# A nanobody against bacterial ribosomal protein uL22

The target was uL22, a protein of the bacterial large ribosomal subunit: MEVTASQKSLQMSPRKVRLVIDIIRGKKAMESLAMLKFMDKAAAKPIAKTLKSAMHNATHNHNLKAEDLYVSAIAANCAPMSKRMQPRSHGQADRIHKRATHLMITVSDKKL

The starting binder was a nanobody of 112 residues: EVQLVESGGGLVQAGGSLRLSCVASGITFGDNFVAWYRQPPGNERDWVATIWITSTLEADSVKGRFTVSRDNAKNTLYLQMNSLEPEDTATYYCWDLDNDIWGQGTLVTVSS

This is the structural model for those sequences.
């Protein structure tokens, strides 16, 4: 049984997010959450929030036990980029939109 | 005023038992994600055990010897430590991961 949670438009580059998710991929979800909270990385907080949401969904909606959950999949993809249609823009606010992440975390009650 | 206060540490002989307590004030543990960590002398902190709602998970190094529990009526987290070994010597901390709050720690020394 797999349960996924996501966080759209995370204001952090996908590279920074991926460094943290590689550490927790495949581990027990409860252990991973404890590790993330102890980690001195900016990406750890939004990842922990998303992981906890997947765990809440799995336990509340599917009656799974939290201690049996594993982090089975994590993806950190670039958020969709705006299309440039104006060649003369000064480019002030538009550049900020290019560095966002769509974060997805899947938990499963099956050992990987 | 929000604080967590650990107690129950002390000197114990190998093979002995201790029960640590962590009392919360200013917040309610409730169903929060709460964990025990330990810091052995001269080493980094290690995760020991976590409780969330009714789910518990203990680290492999202490599995079968330590048990985490919570008494919400007393707003207290417990760690029952059995079959203690000298390697369990550390300062033990409780941490409410939902509120991001540490306690001050309680020292456990296991003599051979």
């Amino acid at each position: 049984m797999e349960v996924t949670a996501s966080q759209k438009s995370l204001q952090m580059s996908p590279r920074k997010v991926r460094l943290v998710i590689d550490i927790i991929r495949g581990k027990k979800a409860m252990e991973s959450l404890a590790m993330l909270k102890f980690m001195d990385k900016a990406a750890a907080k939004p990842i922990a929030k998303t992981l906890k949401s997947a765990m809440h969904n799995a336990t509340h909606n599917h009656n799974l036990k939290a201690e049996d959950l594993y982090v089975s999949a994590i993806a950190a993809n670039c958020a969709p980029m705006s299309k440039r249609m104006q060649p003369r823009s000064h480019g002030q606010a538009d550049r900020i939109h290019k560095r966002a992440t769509h974060l997805m975390i899947t938990v499963s009650d099956k050992k990987l | 005023e929000v604080q967590l206060v650990e107690s129950g540490g002390g000197l114990v002989q190998a093979g002995g038992s201790l029960r640590l307590s962590c009392v919360a004030s200013g917040i309610t543990f409730g169903d929060n994600f709460v964990a025990w960590y330990r810091q052995p002398p001269g080493n980094e902190r290690d995760w020991v055990a976590t409780i969330w709602i009714t789910s518990t998970l203990e680290a492999d190094s202490v599995k079968g010897r330590f048990t985490v529990s919570r008494d919400n009526a007393k707003n207290t987290l417990y760690l029952q430590m059995n079959s203690l070994e000298p390697e369990d010597t550390a300062t033990y901390y409780c941490w409410d991961l939902d509120n991001d709050i540490w306690g001050q720690g309680t020292l456990v020394t296991v003599s051979s």

The site was mostly helical. The nanobody's framework covered the target's Ala34 and Phe38, CDR1 met Met30 and Leu33, CDR2 reached His56, Ala66 and Glu67, and CDR3 faced Lys37 and Lys52. Numbering is sequential along each chain and follows no antibody scheme.

All the structures we will discuss were predicted, and each outcome came from comparing computed interfaces, with nothing measured. Each design was made from the best one up to that point, which I will call the parent sequence.

## CDR1 and CDR2 around the target's Met30

Owing to F33E+T50Q, the complex was predicted to weaken sharply. In the parent, the binder's Phe33 lay against the target's Met30 and Leu33, and its Thr50 also touched Met30. The variant could not be placed reliably, so we can only infer that this greasy patch disfavored a charge, a longer polar side chain, or both.

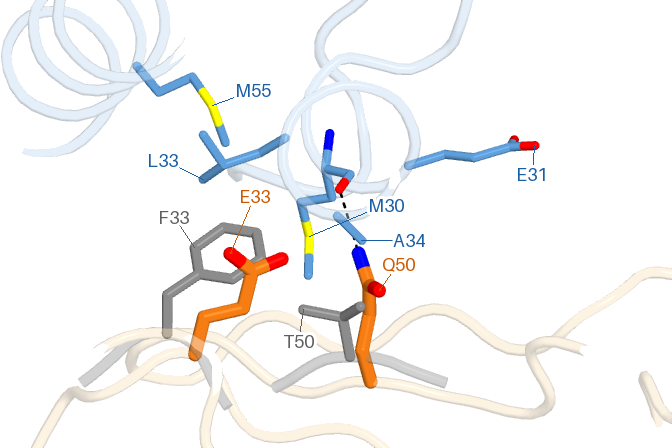
F33E+T50Q, with old side chains in gray, new ones in orange, and target residues including Met30 and Leu33 in blue. These views use one predicted model apiece and draw its polar contacts as dashes; the text counts only contacts that most of the models share.

With T54R, the modelled complex seemed about as tightly bound as before. Neither threonine nor arginine at this CDR2 position kept hold of the target, which probably left the new charge with little to do. The parent was retained.

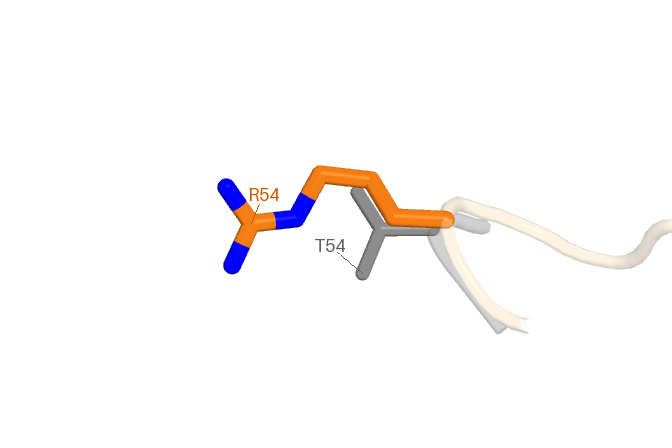
T54R, with no target residue near enough to be drawn.

Carrying T50I+W52Y, the predicted complex appeared about as stable as the parent. Isoleucine kept the target's Met30 and added Ala34. Tyrosine gave up the tryptophan's contact with the target's Met55, but reached Thr59 and hydrogen-bonded to His56. Gains and losses may have cancelled, and neither swap was kept.

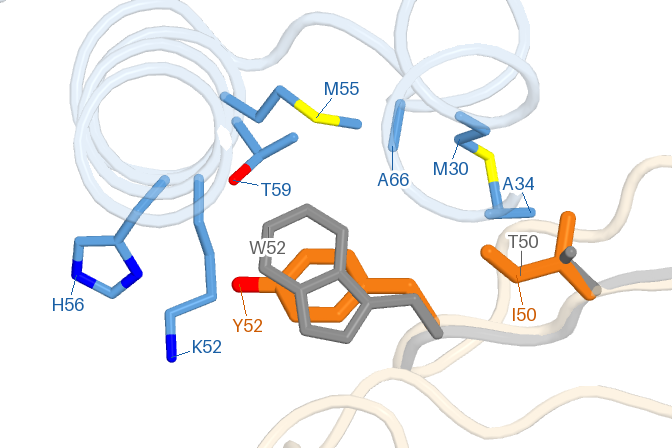
T50I+W52Y among the target's Met30, Ala34, His56 and Thr59.

Owing to F33R+S55G, predicted binding fell steeply, and no dependable arrangement emerged. The binder's Ser55 had hydrogen-bonded to the target's Glu67 and the backbone of Ala66. Glycine removed that hydroxyl, while arginine brought a charge to the nonpolar patch under the binder's Phe33. Either swap could have been responsible.

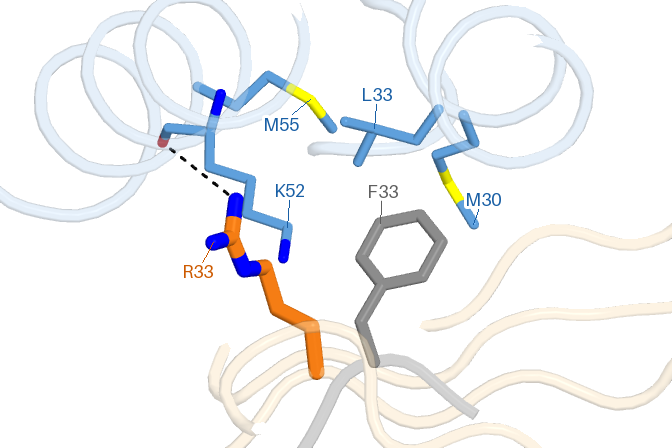
F33R beside the target's Met30, Leu33, Lys52 and Met55.

## CDR3 and CDR2 along the target's helices

With I53E+W95M, the modelled complex seemed more tightly bound, and this design became the parent sequence. The binder's Ile53 had lacked a steady partner, whereas glutamate hydrogen-bonded to the target's His60. In CDR3, Trp95 had rested on the target's Phe38, while methionine only grazed Lys37. The new bond, the reduced bulk or both may have helped.

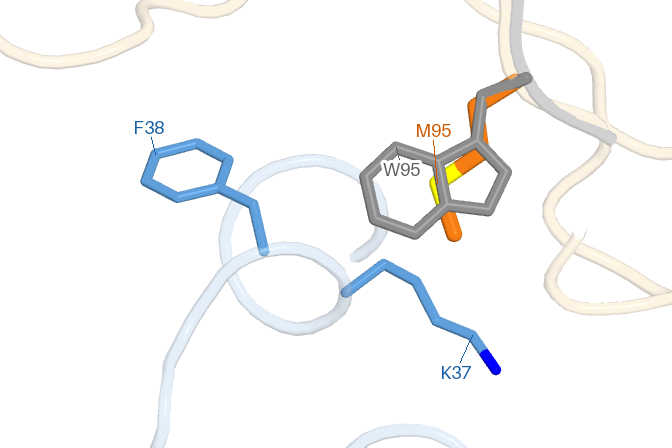
W95M next to the target's Lys37 and Phe38.

Carrying W52Y+L97Y, the computed complex appeared less stable than its parent and was set aside. The binder's Tyr52 lacked the tryptophan's contacts with the target's His56 and Thr59. Its Tyr97 still touched the target's Lys37, but lost Ala34 and the backbone hydrogen bond to that lysine. Perhaps the ring fitted poorly where leucine had sat, although both positions lost contacts.

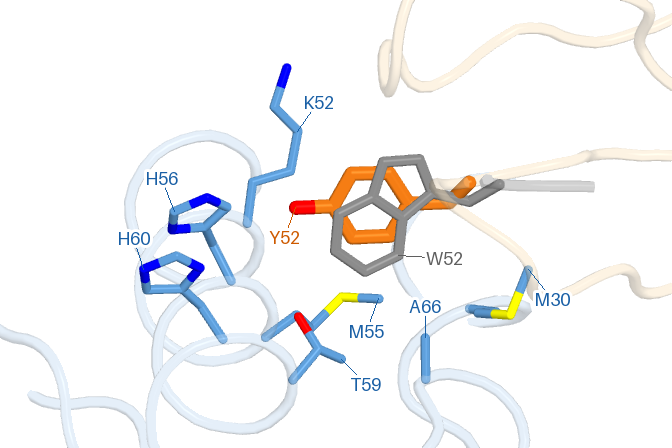
W52Y facing the target's Met55, His56, Thr59 and Ala66.

Owing to T28N+W52F, the complex was predicted to strengthen, and both swaps were carried forward. Binder position 28 had no lasting contact before or after. Phenylalanine at 52 held the target's His56, Thr59 and Ala66 while releasing Met55, and the binder's Phe33 spread onto His56 and Ala66. The smaller ring may have let its neighbor settle in. The gain came despite the loss of the hydrogen bond to the target's His60 and a salt bridge to its Lys52.

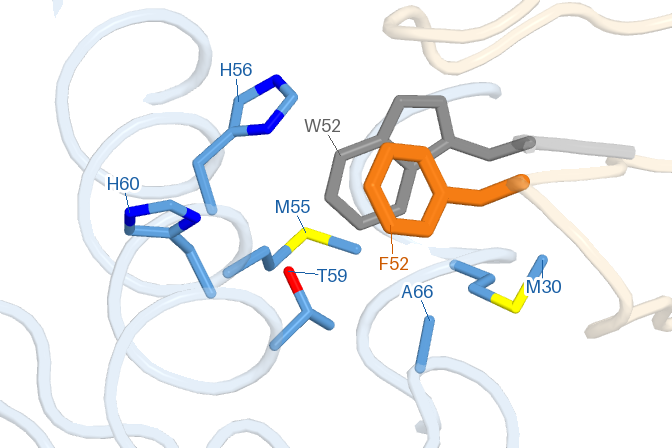
W52F against the target's His56, Thr59 and Ala66.

## The surface from the target's Lys37 to Glu67

With L97N, the modelled complex seemed far more loosely bound, so leucine stayed. It had covered the target's Leu33, Ala34 and Lys37, with its backbone hydrogen-bonded to the lysine. Asparagine merely brushed Leu33 and Lys37 and lost that bond. The two side chains are similar in size, which suggests that a polar amide was unwelcome on this largely nonpolar surface.

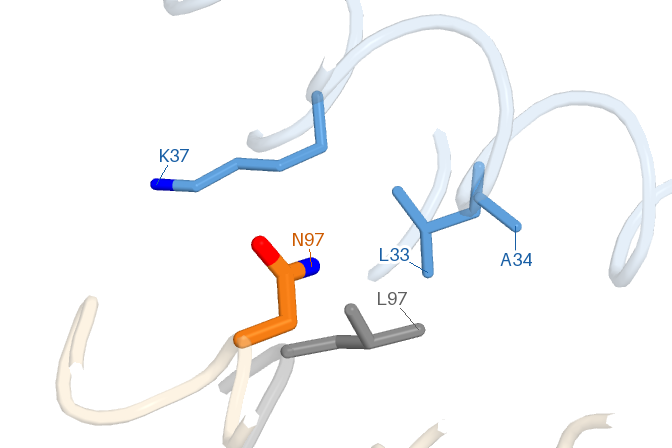
L97N over the target's Leu33, Ala34 and Lys37.

Carrying S55E+D100N, the complex appeared much less stable in the prediction, which gave no trustworthy structure. In the parent, the binder's Ser55 bonded to the target's Glu67, and its Asp100 formed a salt bridge with the target's Lys37. Plausibly, one swap set two acids against each other while the other removed an attraction.

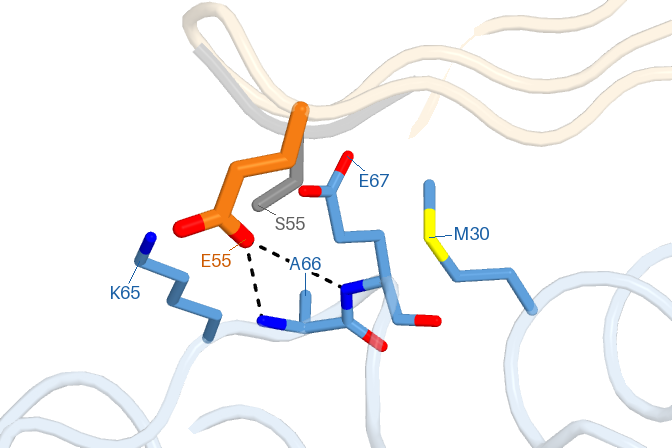
S55E near the target's Lys65, Ala66 and Glu67.

Owing to D31L+L97F, the computed complex weakened greatly. The binder's Asp31 had lightly touched the target's His56, and leucine found no steady partner. Phenylalanine at 97 still covered the target's Leu33, Ala34 and Lys37, but without the backbone hydrogen bond. The binder's Phe33 and Phe52 both left His56, so added bulk may have shifted the loops.

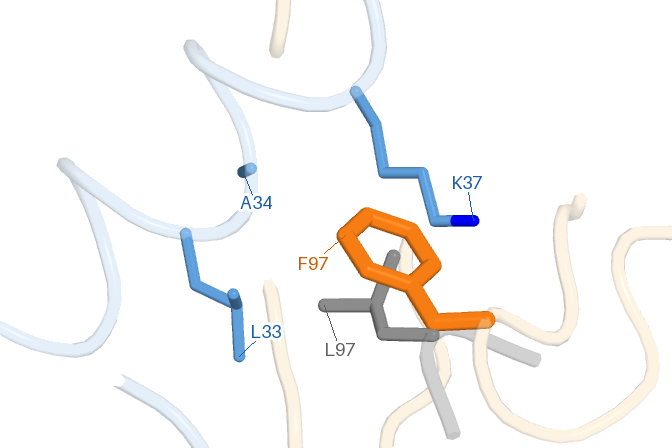
L97F alongside the target's Leu33, Ala34 and Lys37.

With S55A+L97G, the predicted complex seemed about as tightly bound as the parent, which stayed in place. Alanine kept the serine's packing without its hydrogen bonds. Glycine lost the leucine's packing but preserved the backbone bond to the target's Lys37, and the binder's Phe33 moved onto Ala34 and Lys37, possibly compensating. Neither original side chain was indispensable in this pairing.

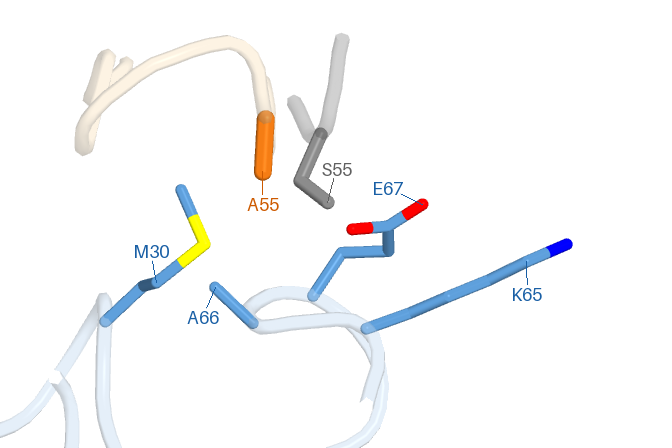
S55A beside the target's Met30, Ala66 and Glu67.

## Between the target's Met30 and Thr59

Carrying F33L+T50M, the modelled complex appeared far less stable than the parent. The binder's Phe33 had spanned the target's Leu33, Met55, His56 and Ala66, and its replacement reached only Leu33. Methionine at 50 added the target's Glu31 and Ala34 to Met30, without rescuing the design. I would infer that hydrophobicity alone could not replace the broad ring, though crowding by methionine is also possible.

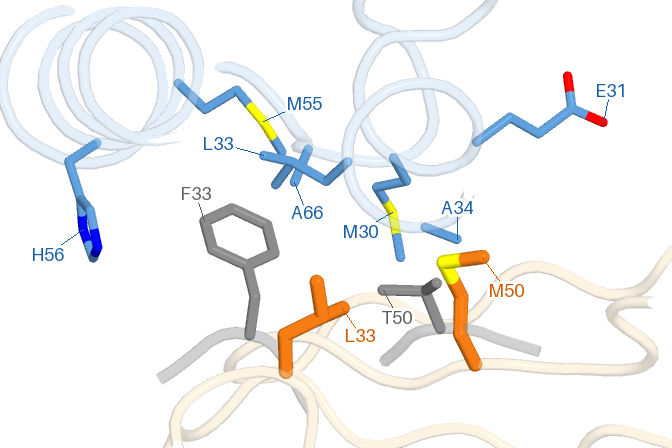
F33L+T50M among the target's Met30, Leu33, Ala34, Met55 and His56.

Owing to F52Q, the complex was predicted to strengthen, giving us a new parent sequence. Phenylalanine had leaned on the target's His56, Thr59 and Ala66. Glutamine kept Ala66 and hydrogen-bonded to Thr59, while the binder's Asp98 picked up His56. This swap came alone, so it earned the credit, probably because a flexible amide suited this partly polar spot better than a ring.

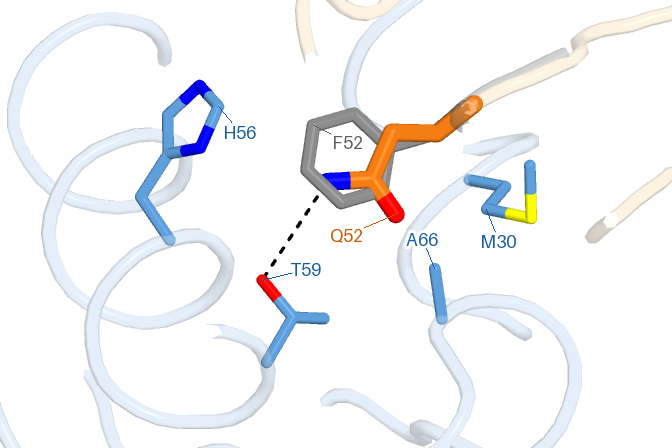
F52Q facing the target's His56, Thr59 and Ala66.

With T50R+S55R, the computed complex seemed much looser, and the binder had no credible placement. Its Thr50 had hydrogen-bonded to the backbone of the target's Met30, and its Ser55 to Glu67. Arginine could in principle pair with that glutamate, but two long, charged side chains probably needed more room than these positions offered.

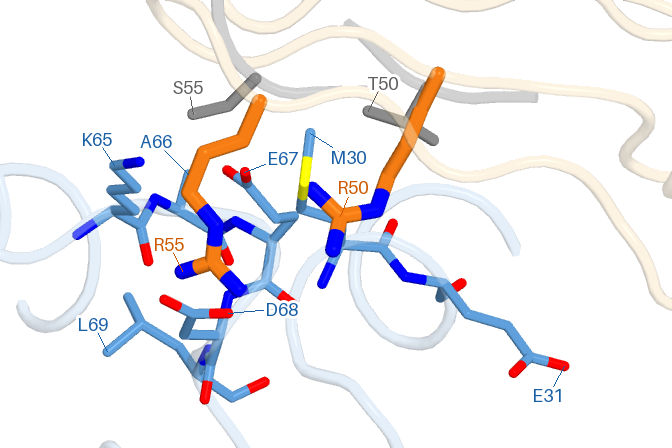
T50R+S55R laid onto the parent's pose, near the target's Met30, Glu31, Ala66 and Glu67.

## CDR3 at the target's Lys37, and CDR2 at Ala66

Carrying Q52W+L97H, the predicted complex appeared far less stable than the parent. Tryptophan touched the target's Lys52, Met55, His56 and Ala66, but forfeited the hydrogen bond to Thr59. Histidine kept only a contact with the target's Lys37, without the backbone bond. The binder's Phe33 also lost Met55, His56 and Ala66, as though displaced by the larger ring.

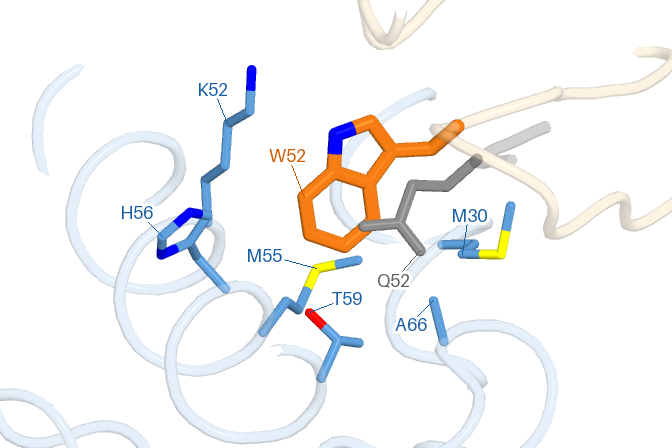
Q52W against the target's Lys52, Met55, His56, Thr59 and Ala66.

Owing to L97I+D100K, the modelled complex weakened severely. Isoleucine held the target's Leu33 and Ala34 but let go of Lys37, and lysine at binder position 100 abolished the salt bridge to that same residue. Together the swaps loosened CDR3's hold on the target's Lys37, a likely reason for the drop.

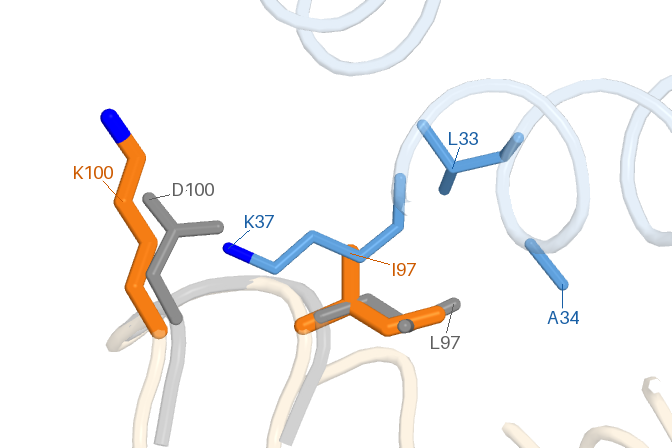
L97I+D100K around the target's Leu33, Ala34 and Lys37.

With Q52W+M95W, the complex seemed far more loosely bound in the prediction. Both swaps restored starting residues. The binder's Trp52 traded the bond to the target's Thr59 for Met55 and His56, and its Trp95 added the target's Phe38 to Lys37. Meanwhile, the binder's Phe33 lost His56 and Ala66, and its Thr50 lost the bond to Met30. The large rings apparently gained contacts at their neighbors' expense.

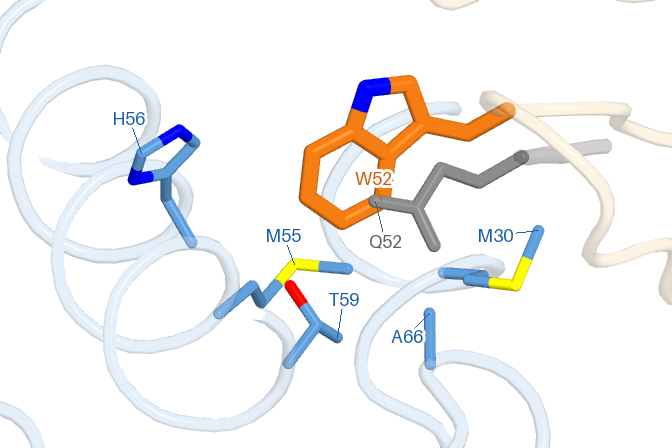
Q52W near the target's Met55, His56, Thr59 and Ala66.

## The whole interface

The best design was the one produced by F52Q, and its predicted binding was far better than at the start. Relative to the starting nanobody, it carried T28N+W52Q+I53E+W95M, and its interface was modelled with confidence.

Its sequence was: EVQLVESGGGLVQAGGSLRLSCVASGINFGDNFVAWYRQPPGNERDWVATIQETSTLEADSVKGRFTVSRDNAKNTLYLQMNSLEPEDTATYYCMDLDNDIWGQGTLVTVSS

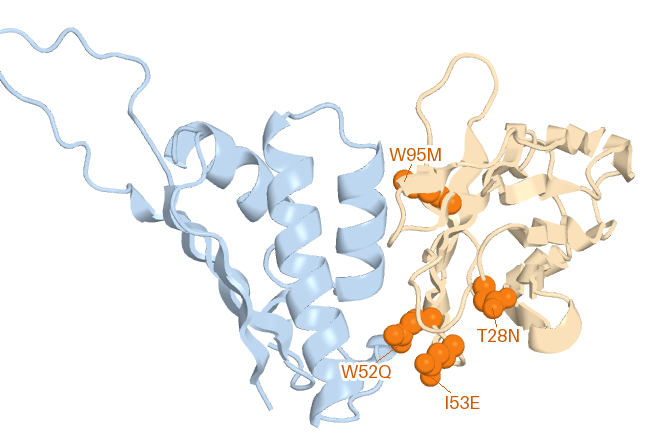
The final complex, with the target in pale blue, the binder in pale orange, and side chains that differ from the start as orange spheres.

So what did this target want? The predictions favored a nonpolar center, with the binder's Phe33 spanning the target's Met30, Leu33, Met55, His56 and Ala66. Every design that replaced this ring fared far worse, although each included a second swap. The framework's Tyr37, Trp47 and Trp102 covered the surface around the target's Ala34 and Phe38 and were never varied.

In CDR2, the predictions favored modest size and well-placed hydrogen bonds: glutamine at 52 for the target's Thr59, threonine at 50 for the backbone of Met30, and a small residue at 55 beside Glu67. In CDR3, they favored Met95, Leu97 and Asp100 gathered around the target's Lys37, with the binder's Asp98 meeting Lys52 and His56. At binder position 97, the backbone hydrogen bond appeared to matter most, since glycine was both the only replacement that kept it and the only one in a tolerated design.

The binder changes to avoid, on these predictions and mostly from paired swaps, were charge at 33, long side chains at 50 and 55, tryptophan at 52 and 95, polar or aromatic residues at 97, and loss of the acid at 100.